Designing a minibinder against 3-dehydroquinate dehydratase

The target is 3-dehydroquinate dehydratase from Halobacteria.

Target sequence: MSLEFDSFTLAAATADLSEEPRAREHADCVEFRMDLATESLTALASYTGELPIVATNRTDREGGAGGEESDERRLDDLARAAEFDSVGAIDIELAALESGAAETTAAHARDHGASVIASAHDFEGIPDTDGMRELLDRATEHGEVGKLAVSATDPGDVLALLSVTDELAGEGKRVATMAMGEAGRHSRAVAPIYGSRIGYAPVDPANATAPGQYDLATLRELVERLR

Starting binder sequence: QPVFDISGLSDREAIYILYALVMRRAQRNGNVDDAIDALQILFGEDIFSEAVLERFRSDPNFADDFYQLLADGNDDEAFARLR

Predicted starting complex, target first:
């Protein structure tokens, strides 16, 4: 099940792959948060759902549950996740790609036909426009999609993020951008107009995976109405 | 790409730029009513007045004219049309 991100893709986030039937009507793929799951590789081996999977094993330094002492195992588990036909992409932090720590994981995923999403998160705020451009440029050098999540406090932050999104998409780069937090929440619905290739919503609204997410059906409806 | 200095914009001016682009796309695609419905879900009643929404419905050039005024450096006039 390949994921090319050649158009906007709505990912339904979950730690429990048995929830896939609930996402099937609204999502284009499932983001499986392996760092939040029990027995993540066993769950992938048992998966019989219809949607392709983005496998994510998020470090606690970028908003997940994976401790630093487990970094090697976390990346090894991502590489093994990519061996499943149902896994069309894996998400790897840009920092791990740039340090070389994830080089083997990325190569292994590509050998099994999975795309690499190179991701960066700023939970403290938002880089200036040049900083965001540089981050996304580096992310798209390392991954088939460059992903940046920032924390917006006002509409000017959102305008800056979406302006960079539009610029890079216009250069033919595949980017995914989101403004975390309530002040940026509205931008999750309009980012596709600016060229963002991936949006996220939880399968179960009670289990949102980032600040300011809409529920899945609401985000699908908003994106469709703005098409 | 529109070339304008986004530093120094008020919150409302930033919202106007962001969502006038949404409305321009909707005018060009012929789905203005769907876009208006989405804006109501996103923000409620206060992003554009009813008079401004009716301009988006009735004048197919309204959003393009806004961006043309910005491109020409007539920022005050551009934003006044959306108030």
């Amino acid at each position: 099940m390949s994921l090319e991100f050649d158009s906007f893709t709505l990912a339904a986030a979950t730690a429990d792959l048995s929830e896939e039937p609930r996402a099937r009507e609204h999502a284009d793929c499932v983001e499986f948060r392996m760092d939040l799951a029990t027995e993540s590789l066993t769950a992938l081996a048992s998966y019989t759902g219809e949607l392709p999977i983005v496998a994510t094993n998020r470090t606690d330094r970028e908003g997940g549950a994976g401790g630093e002492e487990s970094d090697e195992r976390r990346l090894d588990d991502l590489a093994r996740a990519a061996e499943f036909d149902s896994v069309g992409a894996i998400d790897i932090e840009l920092a791990a790609l740039e340090s070389g720590a994830a080089e083997t994981t990325a190569a292994h995923a590509r050998d099994h036909g999975a795309s690499v999403i190179a991701s960066a998160h700023d939970f403290e705020g938002i880089p200036d426009t040049d900083g965001m451009r540089e981050l996304l440029d580096r992310a798209t050098e390392h991954g088939e999609v460059g992903k940046l999540a920032v924390s917006a406090t006002d509409p000017g932050d959102v305008l800056a993020l979406l302006s960079v999104t539009d610029e890079l998409a216009g250069e033919g780069k595949r980017v995914a951008t989101m403004a975390m937090g309530e002040a940026g929440r509205h931008s999750r619905a309009v980012a596709p107009i600016y060229g963002s290739r991936i949006g996220y919503a939880p399968v179960d609204p009670a289990n949102a995976t980032a600040p300011g997410q809409y529920d899945l059906a609401t985000l699908r409806e908003l994106v469709e109405r703005l098409r | 790409q529109p070339v304008f200095d986004i530093s120094g914009l008020s919150d409302r001016e930033a919202i106007y730029i962001l969502y006038a682009l949404v409305m321009r796309r909707a005018q060009r695609n012929g789905n203005v009513d769907d876009a208006i419905d989405a804006l109501q879900i996103l923000f409620g009643e206060d992003i554009f007045s009813e008079a401004v929404l009716e301009r988006f419905r009735s004048d197919p050039n309204f959003a393009d004219d806004f961006y043309q005024l910005l491109a020409d450096g007539n920022d005050d006039e551009a934003f006044a049309r959306l108030r």

All structures and outcomes described here are model predictions, and none comes from an experiment.

Mutant 1. The pair p.Asn29Arg/p.Leu42Ile is worth a look, because it is predicted to improve binding over the starting design. Binder residue 29 only grazes target Arg227, before and after. In helix 2, Ile42 keeps leucine's packing against target His186, Ala189 and Leu222 but gives up Tyr214. Elsewhere, binder Arg25 gains a hydrogen bond to the backbone of target Leu226. The branched isoleucine may seat the helix differently, though neither substitution can be credited alone. This mutant becomes the working design.

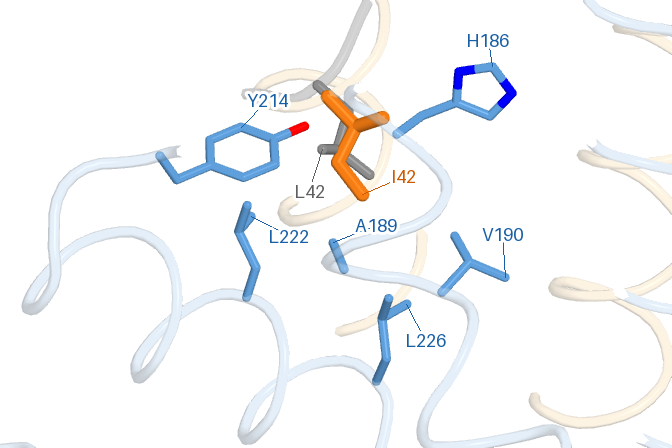
Close-up of p.Leu42Ile among target residues including His186, Ala189, Tyr214 and Leu222, with the old side chain gray, the new one orange and the target's residues blue. In every panel, a dashed line is a polar contact in that particular model; the text follows the consensus of the predictions, so the two can differ.

Mutant 2. Carrying p.Leu18Thr, the binder is predicted to bind better than the working design. Leu18, in helix 1, packs against target Leu159, Leu162 and His186, whereas the smaller threonine only brushes them. Meanwhile, binder Arg29 and Asn31 gain hydrogen bonds to the backbone of target Arg227 and Arg225, respectively. Less bulk here may let the binder settle closer at the target's C-terminus. Thr18 is carried forward.

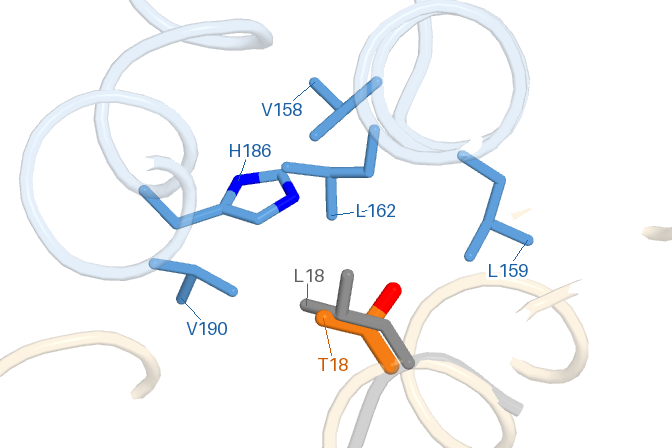
Close-up of p.Leu18Thr with target Val158, Leu159, Leu162, His186 and Val190.

Mutant 3. With p.Arg29Gln, the binder is expected to hold the target about as firmly as the working design does. Arg29, in helix 1, lies against target Arg227 and hydrogen-bonds to its backbone, while the shorter glutamine hardly reaches it. Binder Asn31 also loses its bond to the backbone of target Arg225. These bonds appear dispensable, which cautions against using them alone to explain the previous gain. Arg29 stays.

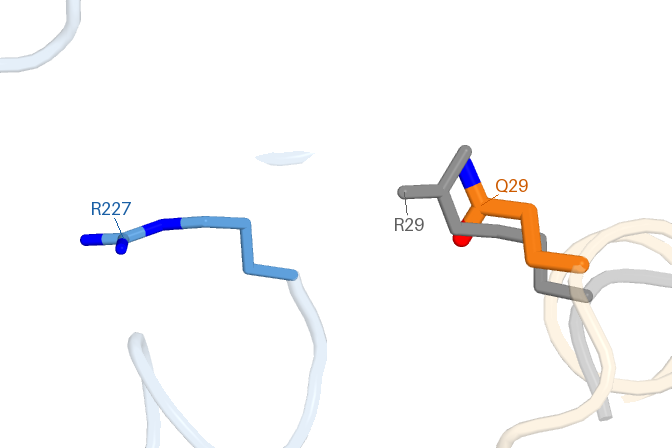
Close-up of p.Arg29Gln with target Arg227.

Mutant 4. The p.Gln1Tyr/p.Ala38Trp variant is predicted to bind far less strongly than the working design. At the binder's N-terminus, a faint contact with target Asp166 disappears. In helix 2, Ala38 fits against target Arg225 and Leu226, while tryptophan meets Glu221, Leu222 and Arg225. Its neighbours suffer: binder Asp37 loses its salt bridge to target Arg225, and binder Ile41 comes off target Leu222. The large ring probably pries the helix away, although it is not tested alone. Both substitutions are dropped.

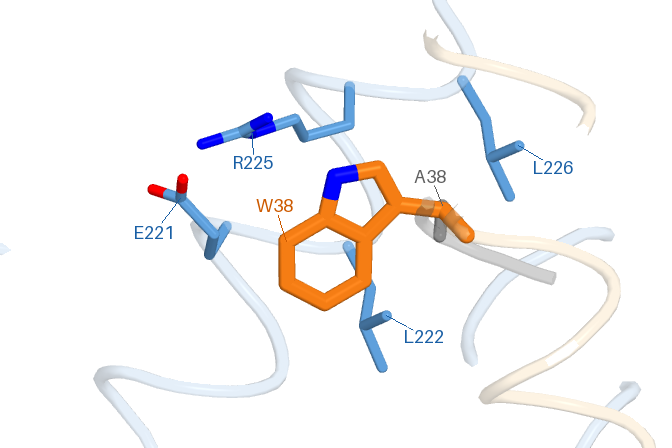
Close-up of p.Ala38Trp with target Glu221, Leu222, Arg225 and Leu226.

Mutant 5. The computed verdict on p.Phe4Tyr/p.Leu9Ala is essentially unchanged binding. Both positions lie in the binder's N-terminal loop. Residue 4 has no lasting target contact with either ring, and shortening Leu9 removes only a glancing touch on target Leu159. Binder Arg29 loses its bond to the backbone of target Arg227, again with little apparent cost. The working design stands.

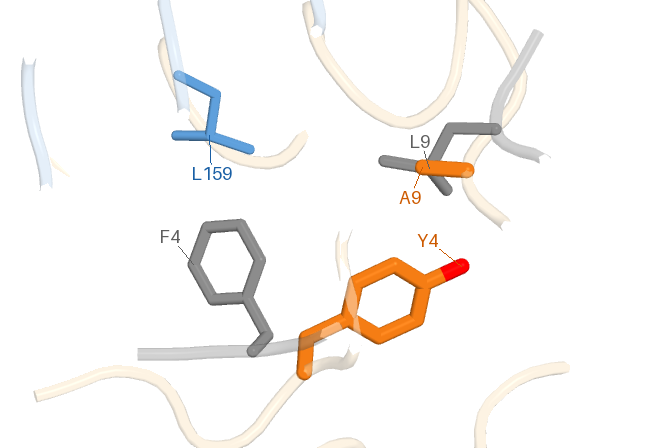
Close-up of p.Phe4Tyr/p.Leu9Ala with target Leu159.

Mutant 6. The substitution p.Pro2Phe merits a look, because it improves predicted binding. Pro2, in the same loop, rests on target Ser163 and makes a backbone hydrogen bond to it. Phenylalanine gives up that bond but spreads across target Leu162, Ser163, Asp166 and Tyr194. Covering the leucine and tyrosine with an aromatic ring plausibly buries more nonpolar surface. The gain comes even though binder Arg29 loses its bond to target Arg227. Phe2 joins the working design.

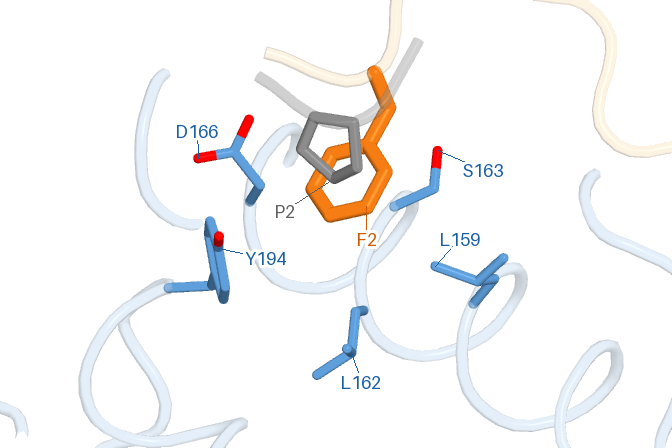
Close-up of p.Pro2Phe with target Leu159, Leu162, Ser163, Asp166 and Tyr194.

Mutant 7. Carrying p.Leu21Thr/p.Val22Pro, the binder is severely impaired in predicted binding relative to the working design. Beforehand, binder Leu21 makes a backbone hydrogen bond to target Tyr194, and binder Val22 packs against target Val190 and Ile193. The mutant has no reliable modelled placement, so its contacts cannot be read. Proline lacks the amide hydrogen that a helix needs, and threonine favors helices less than leucine does, so either could disturb helix 1. Neither is kept.

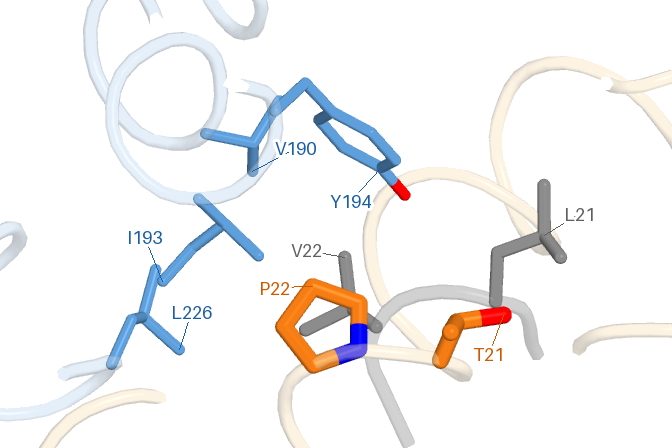
Close-up of p.Leu21Thr/p.Val22Pro with target Val190, Ile193, Tyr194 and Leu226.

Mutant 8. With p.Asp37Glu, the modelled binder holds the target about as firmly as before. Either acid at this helix 2 position packs against target Arg225 and forms a salt bridge with it. The flexible arginine can presumably accommodate the extra methylene group. Binder Leu21 loses its backbone bond to target Tyr194 without evident penalty. Asp37 stays.

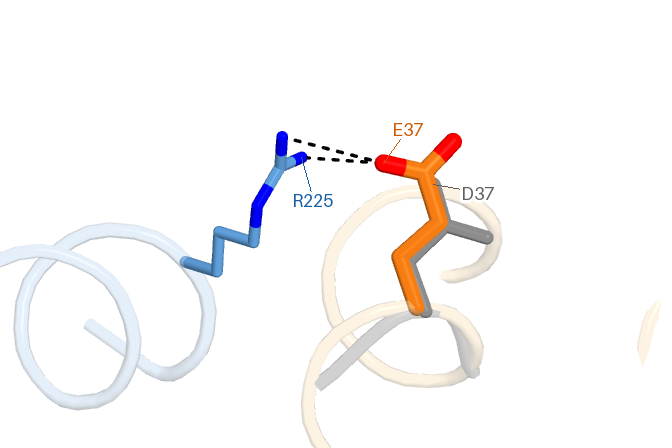
Close-up of p.Asp37Glu with target Arg225.

Mutant 9. The p.Ala14Gln/p.Asp34Ala variant is expected to bind about as strongly as the working design. In helix 1, Gln14 keeps alanine's contact with target Pro155 and adds a hydrogen bond to the backbone of Gly156. In helix 2, Ala34 still touches target Arg225 but cannot form the salt bridge. Binder Ile6 also shifts from target Leu159 and Ala160 to Gly156. Gains and losses may cancel, or each may be small. The pair is not adopted.

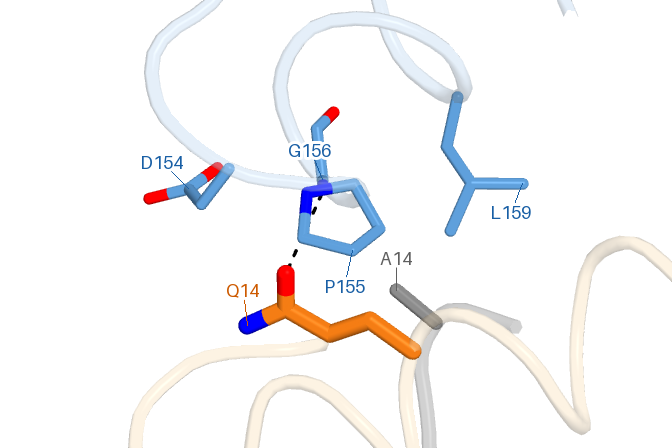
Close-up of p.Ala14Gln with target Asp154, Pro155, Gly156 and Leu159.

Mutant 10. The verdict on p.Phe66His is little change in predicted binding. This helix 4 position makes no sustained target contact with either side chain. Binder Gln1 picks up a backbone hydrogen bond to target Asp166 and packing on Glu167, but these contacts at the chain's end seem to add little. Phe66 is retained.

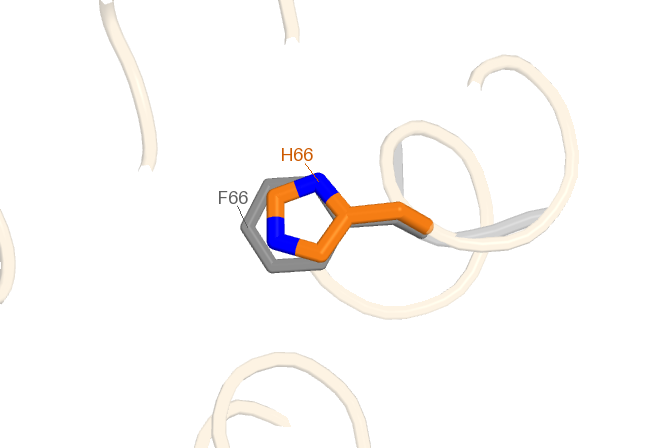
Close-up of p.Phe66His, with no target residue near enough to be drawn.

Mutant 11. The pair p.Gln1Ser/p.Asp34Asn deserves a look, because it scarcely moves predicted binding. Binder Ser1 skims target Asp166 just as glutamine does. Binder Asn34 still packs on target Arg225, with a neutral hydrogen bond replacing the salt bridge. As with alanine at this position, the charge seems optional, perhaps because binder Asp37 still pairs with that arginine. The working design is unchanged.

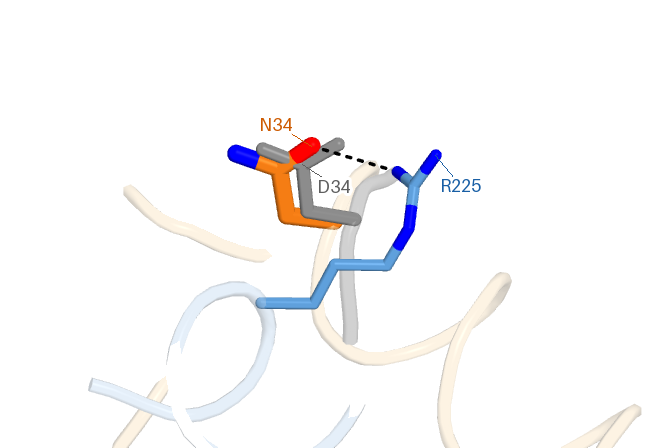
Close-up of p.Asp34Asn with target Arg225.

Mutant 12. Carrying p.Ile17Phe/p.Ile41Asn, the binder is predicted to bind less well than the working design. Residue 17, in helix 1, still packs on target Leu159, and residue 41, in helix 2, still packs on target Leu222. A contact can persist while its chemistry worsens, however: asparagine sets a polar amide against a nonpolar leucine. The bulkier Phe17 could also contribute, and binder Ile6 and Asp37 lose packing on target Ala160 and Arg225, respectively. Both isoleucines stay.

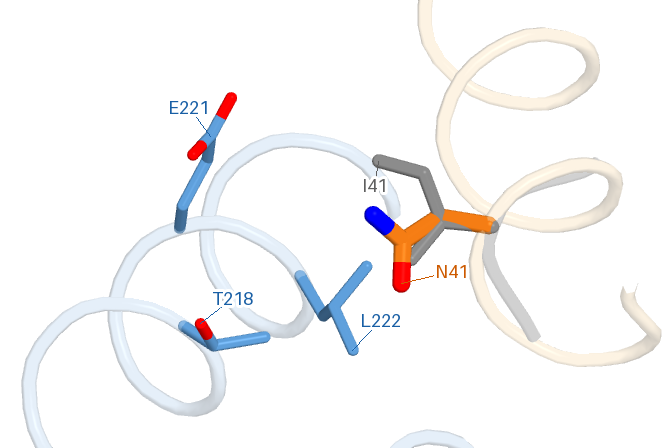
Close-up of p.Ile41Asn with target Thr218, Glu221 and Leu222.

Mutant 13. With p.Leu39Ala, the binder is computed to hold the target about as firmly as the working design does. Leu39, in helix 2, makes only marginal contact with target Leu226, and alanine makes no steady contact. Binder Ile42 now reaches that leucine, while binder Val22 slips off target Ile193. The packing seems to rearrange without net benefit, and Leu39 remains.

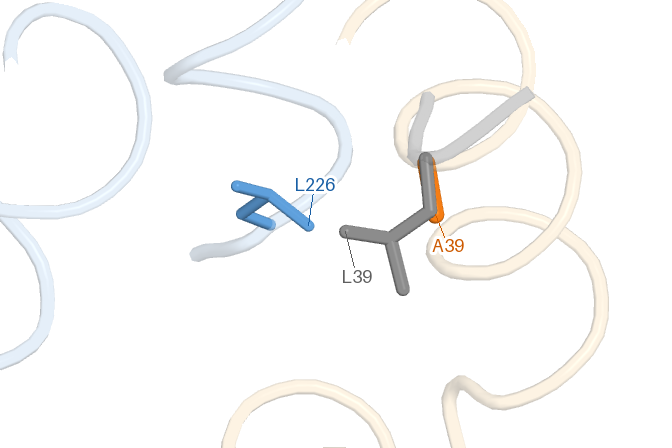
Close-up of p.Leu39Ala with target Leu226.

Mutant 14. Predicted binding for the p.Asp37Trp variant is about as strong as for the working design. Tryptophan forfeits the salt bridge to target Arg225 and instead lies against Glu221 and Arg225, while binder Ala38 loses its contact with that arginine. Packing by the ring may make up for the lost charge pair. Position 37 appears to have room for bulk, but the substitution is not carried forward.

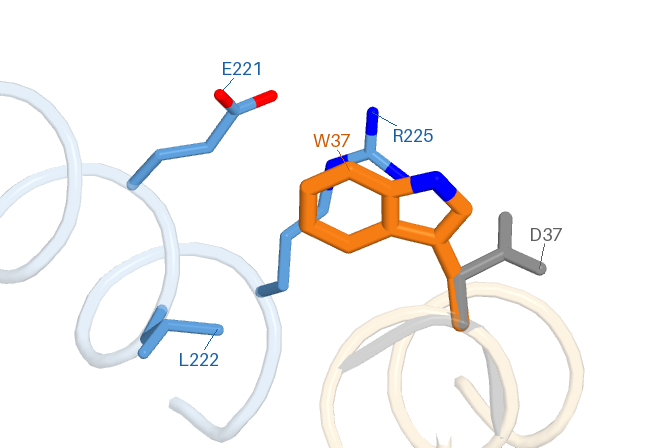
Close-up of p.Asp37Trp with target Glu221, Leu222 and Arg225.

Mutant 15. The computed verdict on p.Ala14Lys/p.Tyr67Val is improved binding. Where binder Ala14 touches only target Pro155, lysine packs along Pro155 and Gly156 and forms a salt bridge with Asp154. Its positive charge may also ease the repulsion between that aspartate and binder Asp11. Residue 67, in helix 4, has no stable target contact in either form. Lysine is therefore the likelier cause, though it is not isolated. Both substitutions enter the working design.

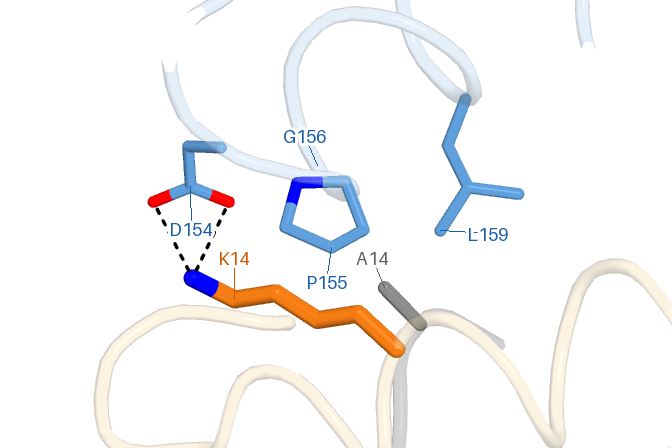
Close-up of p.Ala14Lys with target Asp154, Pro155, Gly156 and Leu159.

Mutant 16. The pair p.Lys14Leu/p.Ile42Gln is worth examining, because it sharply impairs predicted binding. Binder Leu14 keeps contact with target Pro155 and Gly156 and adds Leu159, but the salt bridge to Asp154 is gone. Binder Gln42 still meets target His186 and Leu222, yet loses Ala189 and brings a polar amide into a largely nonpolar site. Binder Ile6 also leaves target Leu159. Either substitution could account for much of the drop, and both are discarded.

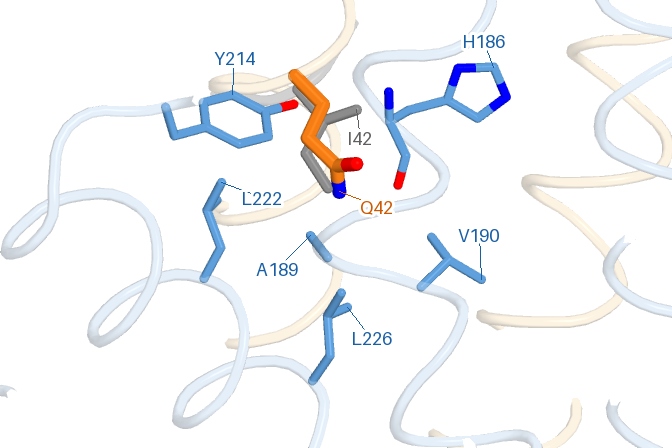
Close-up of p.Ile42Gln among target residues including His186, Ala189, Val190 and Leu222.

Mutant 17. Carrying p.Asp34Trp, the binder is essentially unchanged in predicted binding. Tryptophan packs on target Arg225 without the salt bridge, and binder Asn31 loses its bond to that arginine's backbone. Together with the alanine and asparagine variants, this suggests that position 34 cares little about size or charge. Asp34 stays.

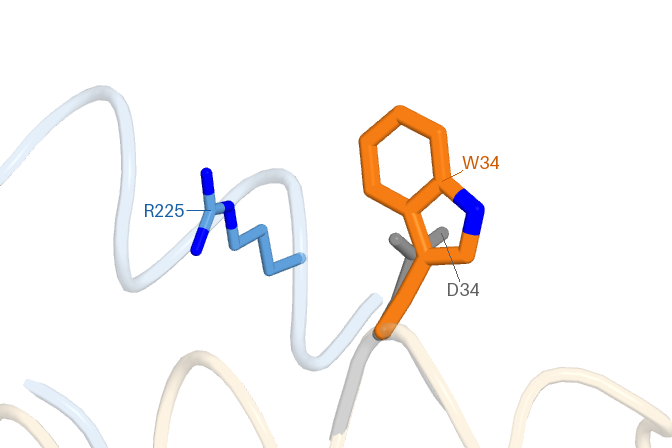
Close-up of p.Asp34Trp with target Arg225.

The best design overall is mutant 15, which carries p.Pro2Phe/p.Ala14Lys/p.Leu18Thr/p.Asn29Arg/p.Leu42Ile/p.Tyr67Val. It is predicted to bind far better than the starting design, and its interface is modelled with confidence.

Final binder sequence: QFVFDISGLSDREKIYITYALVMRRAQRRGNVDDAIDALQIIFGEDIFSEAVLERFRSDPNFADDFVQLLADGNDDEAFARLR

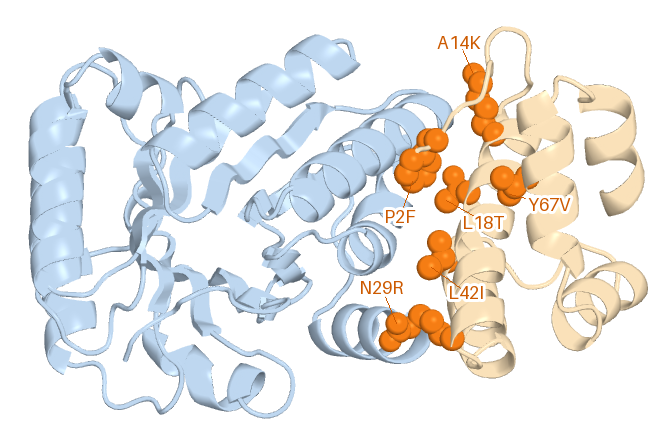
The whole final complex, with the target pale blue, the binder pale orange and the side chains that differ from the start shown as orange spheres.

The predictions favor a binder that covers this target's nonpolar helical surface with side chains of well-matched size. Binder Ile6 and Ile17 meet target Leu159, Ile15 meets Pro155, and Val22 meets Val190 and Ile193. From helix 2, binder Ile41, Ile42 and Phe43 together cover target His186, Ala189 and Leu222. The clearest preferences, each shown by a single substitution, are an aromatic ring at binder position 2, against target Leu162 and Tyr194, and the smaller threonine over leucine at position 18.

At the polar edges, the predictions favor lysine at binder position 14, opposite target Asp154, although the evidence comes from paired substitutions. Binder Arg25 and Asn31 hydrogen-bond to the target's C-terminal backbone. Binder positions 34 and 37, beside target Arg225, each tolerate losing their acid, but replacing both together is untested.

The changes to avoid are likewise inferred from pairs: bulk at binder position 38, where alanine fits closely, polar amides at 41 and 42, and helix-disrupting residues at 21 and 22. For this target, the predictions favor close nonpolar packing on intact helices more consistently than extra hydrogen bonds at the rim.